Mutations at a Nanobody Interface: A Worked Example

The target is a metallo-beta-lactamase domain-containing protein from Mesangiospermae.

Target sequence: QVIPLPVWHGQGYRSLGFRFGDICYISDVSDIPDETYKLLEDCQLLILDALRPDRSSSTHFGLPRALEEVRKIKPKRTLFTG

Starting nanobody, numbered sequentially along its chain: QVQLQESGGGLVQPGGSLRLSCAASGSIFLILKSGWYRQTPGNQRELVATIFGPGVKIYADSLKGRFTISRENAENTVYLQMNSLKPEDTAIYYCKYLVLLSLDRVDDYWGQGTQVTVSS

Here is the predicted structure of the unmutated complex.
Amino acid sequence: QVIPLPVWHGQGYRSLGFRFGDICYISDVSDIPDETYKLLEDCQLLILDALRPDRSSSTHFGLPRALEEVRKIKPKRTLFTG
Amino acid sequence: QVQLQESGGGLVQPGGSLRLSCAASGSIFLILKSGWYRQTPGNQRELVATIFGPGVKIYADSLKGRFTISRENAENTVYLQMNSLKPEDTAIYYCKYLVLLSLDRVDDYWGQGTQVTVSS
Repeated sequence: QVIPLPVWHGQGYRSLGFRFGDICYISDVSDIPDETYKLLEDCQLLILDALRPDRSSSTHFGLPRALEEVRKIKPKRTLFTG
Repeated sequence: QVQLQESGGGLVQPGGSLRLSCAASGSIFLILKSGWYRQTPGNQRELVATIFGPGVKIYADSLKGRFTISRENAENTVYLQMNSLKPEDTAIYYCKYLVLLSLDRVDDYWGQGTQVTVSS
């Protein structure tokens, strides 16, 4: 079963990540709504698209923001992709 | 390691249709996203369509409903049905897969490209 993970992709735009059991995949994200964190609980593997090494953009996380989210979500393992 | 096999390109008249296919083979734990991009000389590759998650489809705005992406999970194959083709659709079309190879390896793979030429 696949669970959609609502996220923001820039000002006023929405996008979706997906949870496949204990694996969460999030791309095209600028911010994560507070309610979405409930869907990320007990994530074993978090896959984030965040390969901008120095800054976030208006539509995407950069690596520093992605690391902040990893610390908040507390997955057992994280993989970064771009 | 993963290999992609693209097929279905060719020469077609304006108004015609083509169906591209792209099969992924190799050791894959989970396909996260697959899709199609196209490129004309002197330009960057542009998104055409992607499919991911439970089957969510995203299309470039410029296509205006003329193209349809689909997939066959049992064969790890993604398709692009291209209808009402126009000369400006002439490009090399590339498939792309983003895959989880193992619980600690994610990578993307590109096909070799297939030429689509729309001309009278």

The structures described here, and the verdicts of better or worse binding, were all computed; none was measured.

1. Probably, proline in place of Arg105 together with isoleucine in place of Val106 left the binder binding the target less tightly, by prediction, than the starting nanobody, which remained the current lead. Both residues sit in the third binding loop (CDR3). In the lead, Val106 packed against the target's Leu79 and Thr81, while Arg105 only grazed Leu79. The mutant's pose was too uncertain to show what replaced these contacts. Proline's rigidity may have disturbed the loop, though the two mutations were not separated.

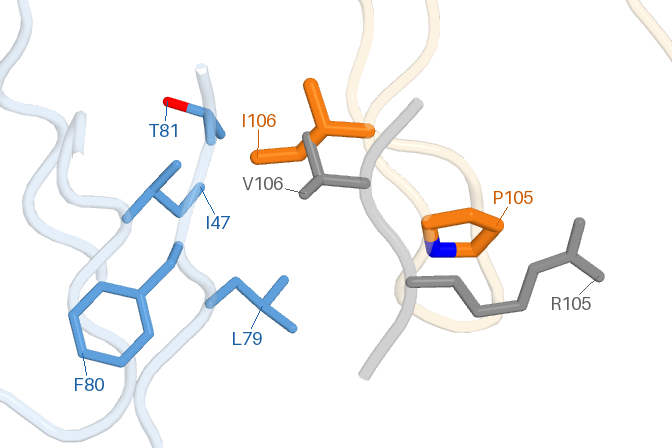
Close-up of the target bound by the Arg105-to-proline, Val106-to-isoleucine mutant, near target Ile47, Leu79, Phe80 and Thr81; it is predicted to associate less readily than the current lead. Here and below, any dashes link polar atoms that lie close in one sampled model; some don't hold up in repeat predictions, and the text doesn't count them.

2. Tagged with leucine in place of Phe52 and phenylalanine in place of Leu100, the binder was then predicted to bind the target less readily, and the lead was kept. Phe52, in the second loop (CDR2), had stacked against the target's Phe18; Leu100, in CDR3, had packed against target Leu45 and Ile47. Neither new side chain could be placed reliably. Losing an aromatic ring beside Phe18 may have cost something, but the bulkier residue at 100 could equally be responsible.

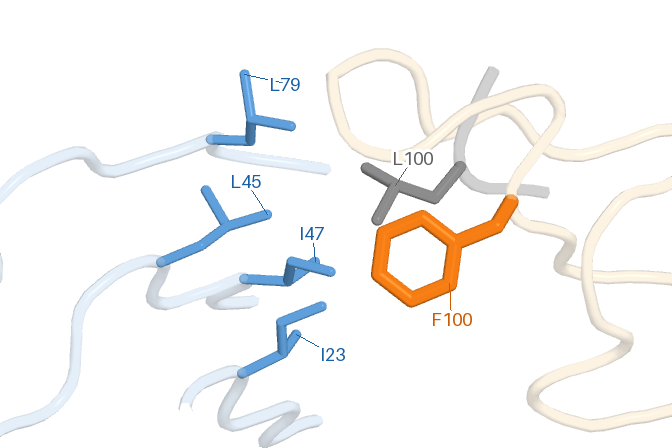
Close-up of phenylalanine at binder position 100 in this double mutant, near target Ile23, Leu45, Ile47 and Leu79; the mutant is predicted to associate less readily than the current lead.

3. On the matter of phenylalanine in place of Leu100 with methionine in place of Leu103, predicted binding suffered, and the mutant was set aside. Leu100 had again supplied the firm contact, on the target's Leu45 and Ile47. Leu103, also in CDR3, lay at the margin of target Ile23, Leu45, Arg77 and Leu79. The model gave no dependable view of the new contacts. Phenylalanine may be too large for the space leucine filled, though the pair leaves this unproven.

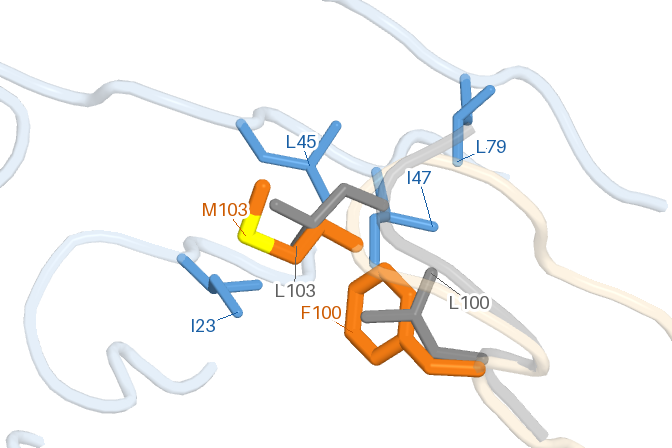
Close-up of the Leu100-to-phenylalanine, Leu103-to-methionine mutant laid onto the earlier design's pose, near target Ile23, Leu45, Ile47 and Leu79; it is predicted to associate less readily than the current lead.

4. Were the binder to take on isoleucine in place of Val56 and methionine in place of Asp104, the predicted result would be a loss of binding, so the lead did not change. Val56, in CDR2, had packed against the target's Phe18. Asp104, in CDR3, had lain loosely beside target Arg77 and Leu79. The mutant's own contacts could not be read. One plausible cost is the loss of a negative charge near the positively charged Arg77.

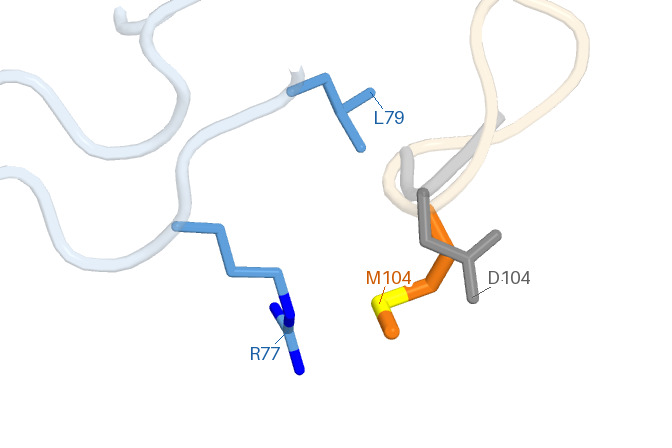
Close-up of methionine at binder position 104 in this double mutant, near target Arg77 and Leu79; the mutant is predicted to associate less readily than the current lead.

5. Binding with tyrosine in place of Leu98 and asparagine in place of Leu103 worsened in the prediction, and the lead stood. Leu98, in CDR3, had packed against the target's Tyr25, while Leu103 had touched its largely hydrophobic surroundings only lightly. No trustworthy arrangement emerged for either replacement. Polar asparagine may suit that greasy neighborhood poorly, but the share owed to tyrosine is unknown.

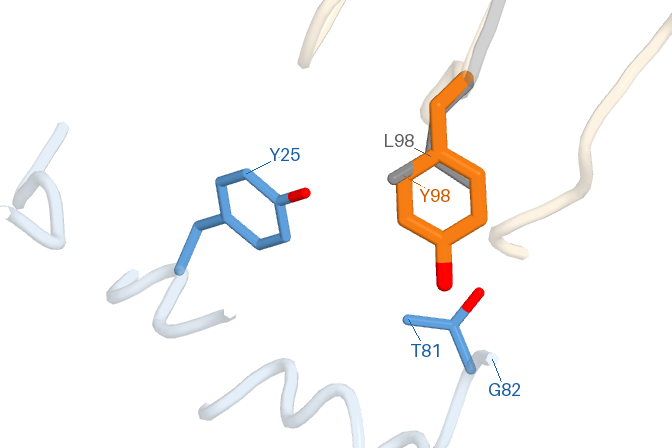
Close-up of tyrosine at binder position 98, from this double mutant laid onto the earlier design's pose, near target Tyr25, Thr81 and Gly82; the mutant is predicted to associate less readily than the current lead.

6. Probably, glutamine in place of Lys33 with phenylalanine in place of Leu100 left the binder binding the target less tightly, as modelled, and it was not carried forward. Lys33, in CDR1, had made only marginal contact with the target's Tyr25, Ser27 and Asp28, whereas Leu100 had packed on target Leu45 and Ile47. The new contacts remained unresolved. The larger ring at 100 may again have fitted badly; the contacts do not settle what glutamine contributed.

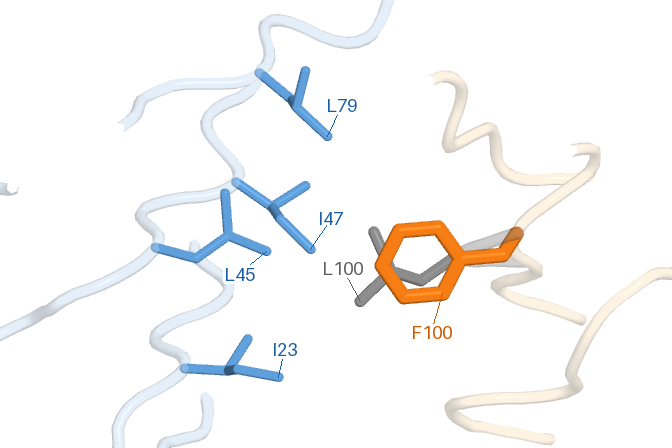
Close-up of phenylalanine at binder position 100 in this double mutant, near target Ile23, Leu45, Ile47 and Leu79; the mutant is predicted to associate less readily than the current lead.

7. Tagged with tryptophan in place of Phe52 and threonine in place of Leu98, the binder was then expected to bind the target less readily, and the lead was retained. Phe52 had covered the target's Phe18, and Leu98 had rested on target Tyr25. The mutant's interface was too poorly defined to compare directly. Threonine offers less hydrophobic surface to Tyr25 than leucine does, which may have contributed, as may the extra bulk of tryptophan.

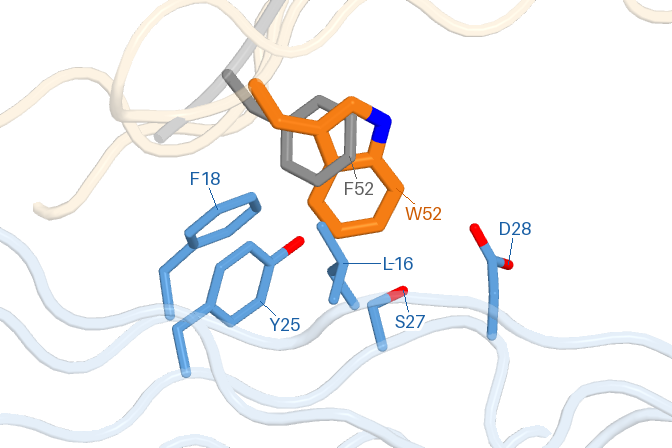
Close-up of tryptophan at binder position 52 in this double mutant, near target Leu16, Phe18, Tyr25, Ser27 and Asp28; the mutant is predicted to associate less readily than the current lead.

8. On the matter of proline in place of Gly53 and glutamate in place of Asp104, predicted binding improved, and this mutant became the current lead. Gly53, in CDR2, had only skimmed the target's Val2, Phe18 and Phe20; Pro53 packed against Phe20. Glu104 packed on target Arg77 and formed a salt bridge with it, where Asp104 had made only slight contact. Neighboring Phe52 also gained contact with target Tyr25. Glutamate's longer acidic side chain probably reached Arg77 better, though the credit may be shared with proline.

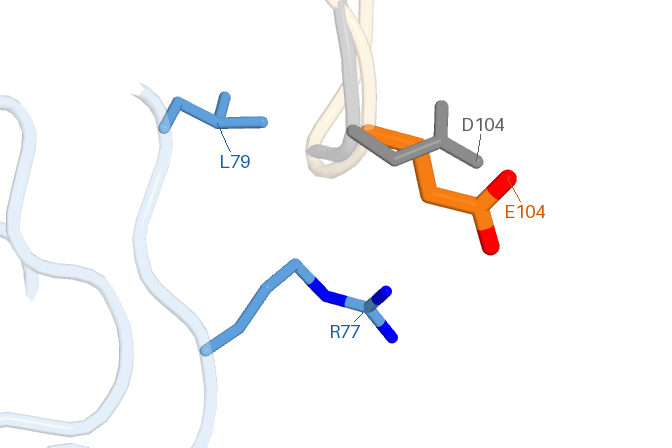
Close-up of glutamate at binder position 104 in this double mutant, near target Arg77 and Leu79; the mutant is predicted to associate more readily than the previous lead.

9. Were the binder to take on tryptophan in place of Leu98 and asparagine in place of Leu100, the predicted result would be a large loss of binding; the lead from the previous paragraph remained. There, Leu98 packed against the target's Tyr25 and Thr81, and Leu100 against target Leu45 and Ile47. The replacements had no reliable placement. Asparagine is polar where the target is hydrophobic, a likely penalty, but tryptophan's effect was not isolated.

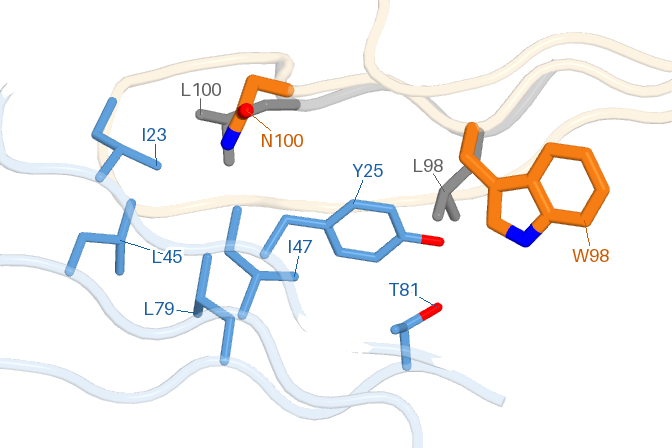
Close-up of the Leu98-to-tryptophan, Leu100-to-asparagine mutant laid onto the earlier design's pose, near target Ile23, Tyr25, Leu45, Ile47, Leu79 and Thr81; it is predicted to associate less readily than the current lead.

10. Binding with threonine in place of Leu100 and tyrosine in place of Glu104 worsened greatly in the prediction, and the mutant was dropped. Leu100 had packed on the target's Leu45 and Ile47; Glu104 had held target Arg77 through packing and a salt bridge. What the new residues touched could not be determined. Tyrosine cannot replace glutamate's negative charge, which may explain part of the decline.

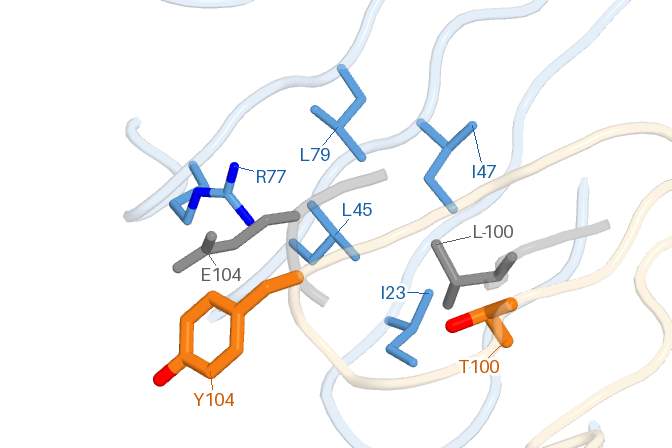
Close-up of the Leu100-to-threonine, Glu104-to-tyrosine mutant, near target Ile23, Leu45, Ile47, Arg77 and Leu79; it is predicted to associate less readily than the current lead.

11. Probably, glutamate in place of Ile58 with lysine in place of Leu98 left the binder binding the target more tightly, by prediction, and this mutant became the current lead. Lys98 kept the packing on the target's Tyr25 and Thr81 and added a hydrogen bond to Thr81. Ile58, in CDR2, had no steady contact with the target, and Glu58 came near target Asp28, a pairing of like charges. The contacts therefore point to Lys98 as the likelier source of the gain, without proving it.

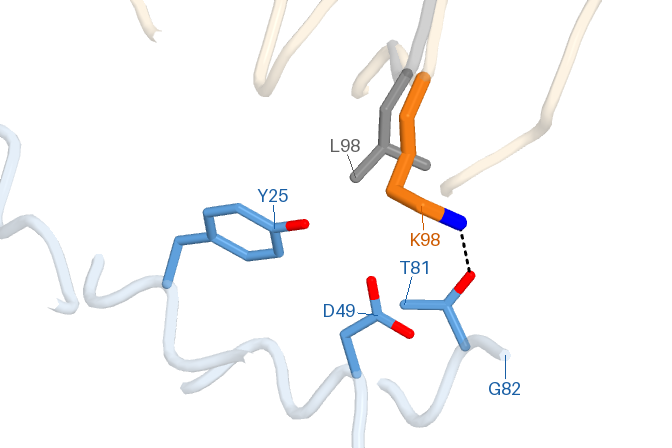
Close-up of lysine at binder position 98 in this double mutant, near target Tyr25, Asp49, Thr81 and Gly82; the mutant is predicted to associate more readily than the previous lead.

12. Tagged with tyrosine in place of Pro54 and asparagine in place of Lys98, the binder was then predicted to bind the target less readily, and the lead was kept. Pro54, in CDR2, had packed on the target's Val2 and Phe18; Tyr54 kept only Phe18. Asn98 retained the hydrogen bond to target Thr81 but lost the packing on Tyr25 and Thr81. Pro53 gained contact with Phe18, while Phe52 lost Tyr25. The shorter asparagine probably covered less of the target than lysine had.

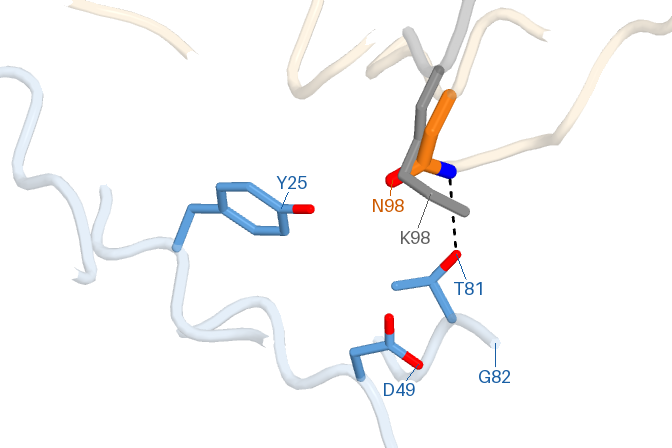
Close-up of asparagine at binder position 98 in this double mutant, near target Tyr25, Asp49, Thr81 and Gly82; the mutant is predicted to associate less readily than the current lead.

13. On the matter of tryptophan in place of Leu100 and glutamate in place of Leu103, predicted binding suffered badly, and the lead was unchanged. Leu100 had packed against the target's Leu45 and Ile47, with Leu103 lightly touching Ile23, Leu45, Arg77 and Leu79 nearby. The mutant yielded no contacts that could be trusted. Tryptophan's bulk and glutamate's charge are both plausible faults in this mostly hydrophobic area.

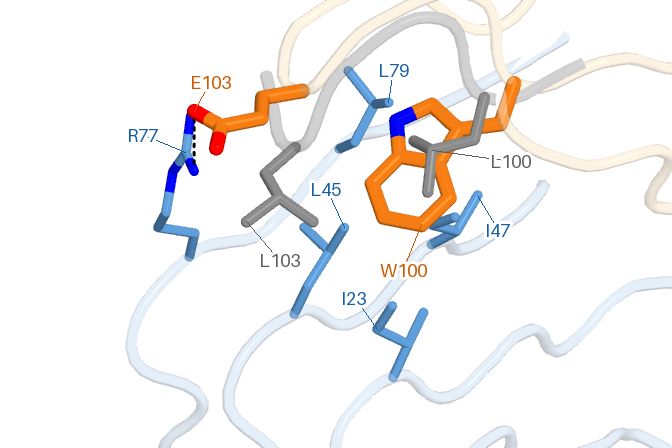
Close-up of the Leu100-to-tryptophan, Leu103-to-glutamate mutant, near target Ile23, Leu45, Ile47, Arg77 and Leu79; it is predicted to associate less readily than the current lead.

14. Were the binder to take on tyrosine in place of Leu32 and histidine in place of Lys98, the predicted result would be a large loss of binding, and the lead was retained. Leu32, in CDR1, had packed on the target's Tyr25 and Ile47; Lys98 had combined packing on Tyr25 and Thr81 with a hydrogen bond to Thr81. The replacements' positions were unclear. Tyrosine is larger and more polar than leucine, a possible mismatch, but histidine may matter as much.

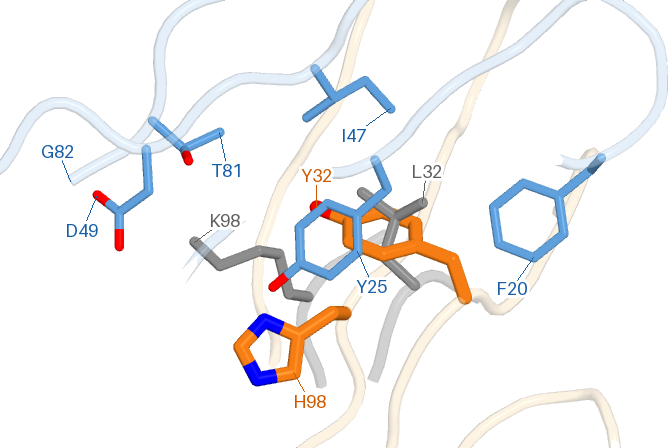
Close-up of the Leu32-to-tyrosine, Lys98-to-histidine mutant, near target Phe20, Tyr25, Ile47, Asp49, Thr81 and Gly82; it is predicted to associate less readily than the current lead.

15. Binding with glutamate in place of Lys33 and leucine in place of Pro54 improved in the prediction, and this mutant became the current lead. Lys33 had formed a salt bridge with the target's Asp49 while lying near the like-charged Arg52; Glu33 instead made a hydrogen bond to target Tyr25. Leu54 kept the packing on target Val2 and Phe18 and added Pro4. Pro53 gained Phe18, and Phe52 lost Tyr25. Leucine's hydrophobic side chain probably suited this patch, though the contribution of Glu33 was not separated.

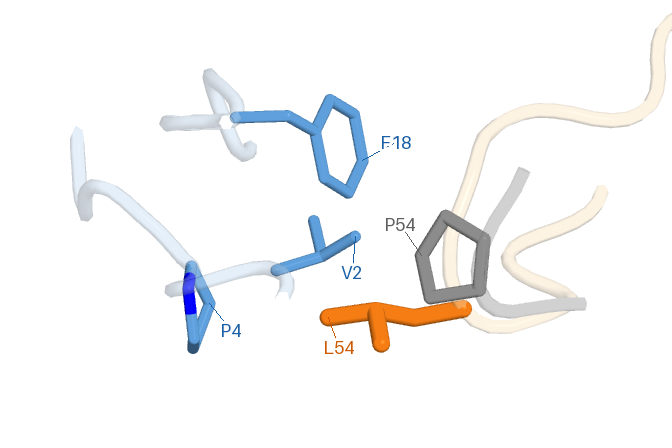
Close-up of leucine at binder position 54 in this double mutant, near target Val2, Pro4 and Phe18; the mutant is predicted to associate more readily than the previous lead.

16. Probably, threonine in place of Lys57 with methionine in place of Leu103 left the binder binding the target about as tightly, by prediction, and the lead was not replaced. Position 57, in CDR2, had no steady contact with the target before or after. Met103 packed on target Ile23 and Leu45, where Leu103 had made only slight contact. Methionine is also hydrophobic, which may be why it was tolerated; the contacts do not explain why the firmer packing brought no gain.

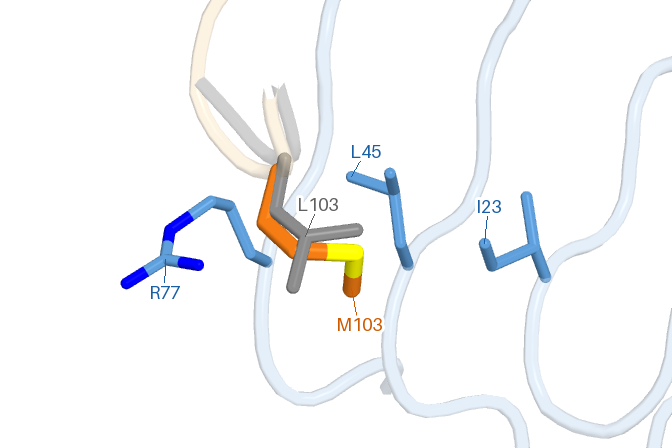
Close-up of methionine at binder position 103 in this double mutant, near target Ile23, Leu45 and Arg77; the mutant is predicted to associate as readily as the current lead.

17. Tagged with asparagine in place of Pro53 and phenylalanine in place of Leu54, the binder was then predicted to bind the target far less readily, and the lead stood. Pro53 had packed on the target's Phe18 and Phe20, and Leu54 on Val2, Pro4 and Phe18. The new contacts could not be established. Polar asparagine probably made a poorer partner for two phenylalanines, but the larger ring at 54 could also have contributed.

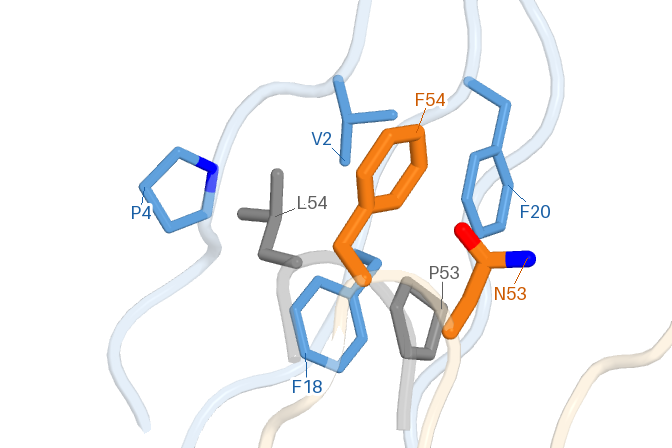
Close-up of the Pro53-to-asparagine, Leu54-to-phenylalanine mutant, near target Val2, Pro4, Phe18 and Phe20; it is predicted to associate less readily than the current lead.

18. On the matter of tryptophan in place of Phe29 and isoleucine in place of Glu104, predicted binding suffered, and the mutant was not adopted. Phe29, in CDR1, had brushed the target's Ile23; Trp29 had no steady contact. Ile104 still packed on target Arg77 but lost the salt bridge. Leu30 gained Ile23, while Lys98 and Val106 lost their packing on Thr81. The missing charge opposite Arg77 is a likely cause, though not an isolated one.

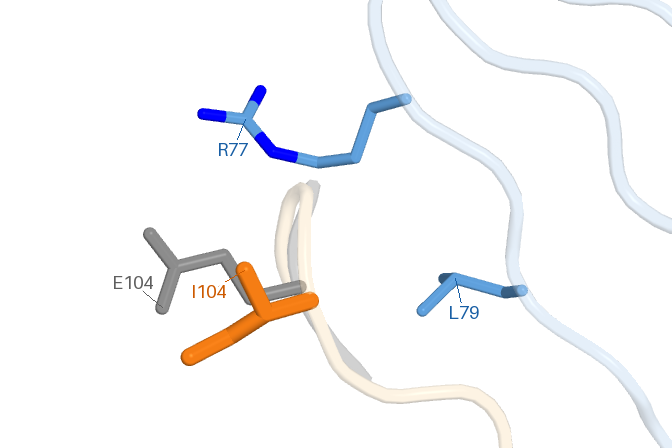
Close-up of isoleucine at binder position 104 in this double mutant, near target Arg77 and Leu79; the mutant is predicted to associate less readily than the current lead.

The best design overall was therefore the mutant from paragraph 15, predicted to bind far better than the starting nanobody, with moderate confidence in its interface.

Final nanobody: QVQLQESGGGLVQPGGSLRLSCAASGSIFLILESGWYRQTPGNQRELVATIFPLGVKEYADSLKGRFTISRENAENTVYLQMNSLKPEDTAIYYCKYKVLLSLERVDDYWGQGTQVTVSS

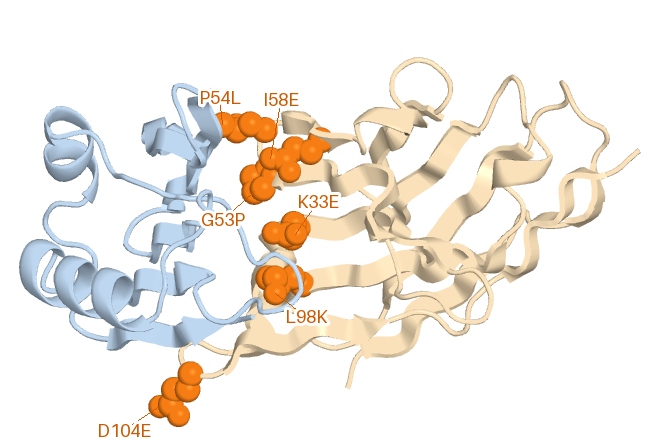
The whole final complex, with the target in pale blue, the binder in pale orange, and the side chains that differ from the start as orange spheres.

What this target wants from a binder

The predictions favor a hydrophobic core with a few well-placed polar or charged groups. In CDR3, Leu100 serves target Leu45 and Ile47: phenylalanine, tryptophan, asparagine and threonine all accompanied losses there, so a medium-sized hydrophobic residue looks safest, although each was tested with a partner. Position 104 calls for an acid facing target Arg77, with glutamate favored over aspartate; methionine, tyrosine and isoleucine all came with losses. At 98, lysine can both pack on Tyr25 and Thr81 and hydrogen-bond to Thr81.

In CDR2, Phe52, Pro53 and Leu54 together cover the hydrophobic patch around target Val2, Pro4, Phe18 and Phe20. The predictions give reason to avoid asparagine at 53 and oversized aromatics at 54. In CDR1, Leu32 covers Tyr25 and Ile47, and Glu33 can hydrogen-bond to Tyr25. Position 103 appears to tolerate methionine, while polar or charged replacements came with losses. Because the mutations were made in pairs, these remain preferences to test singly, not settled rules.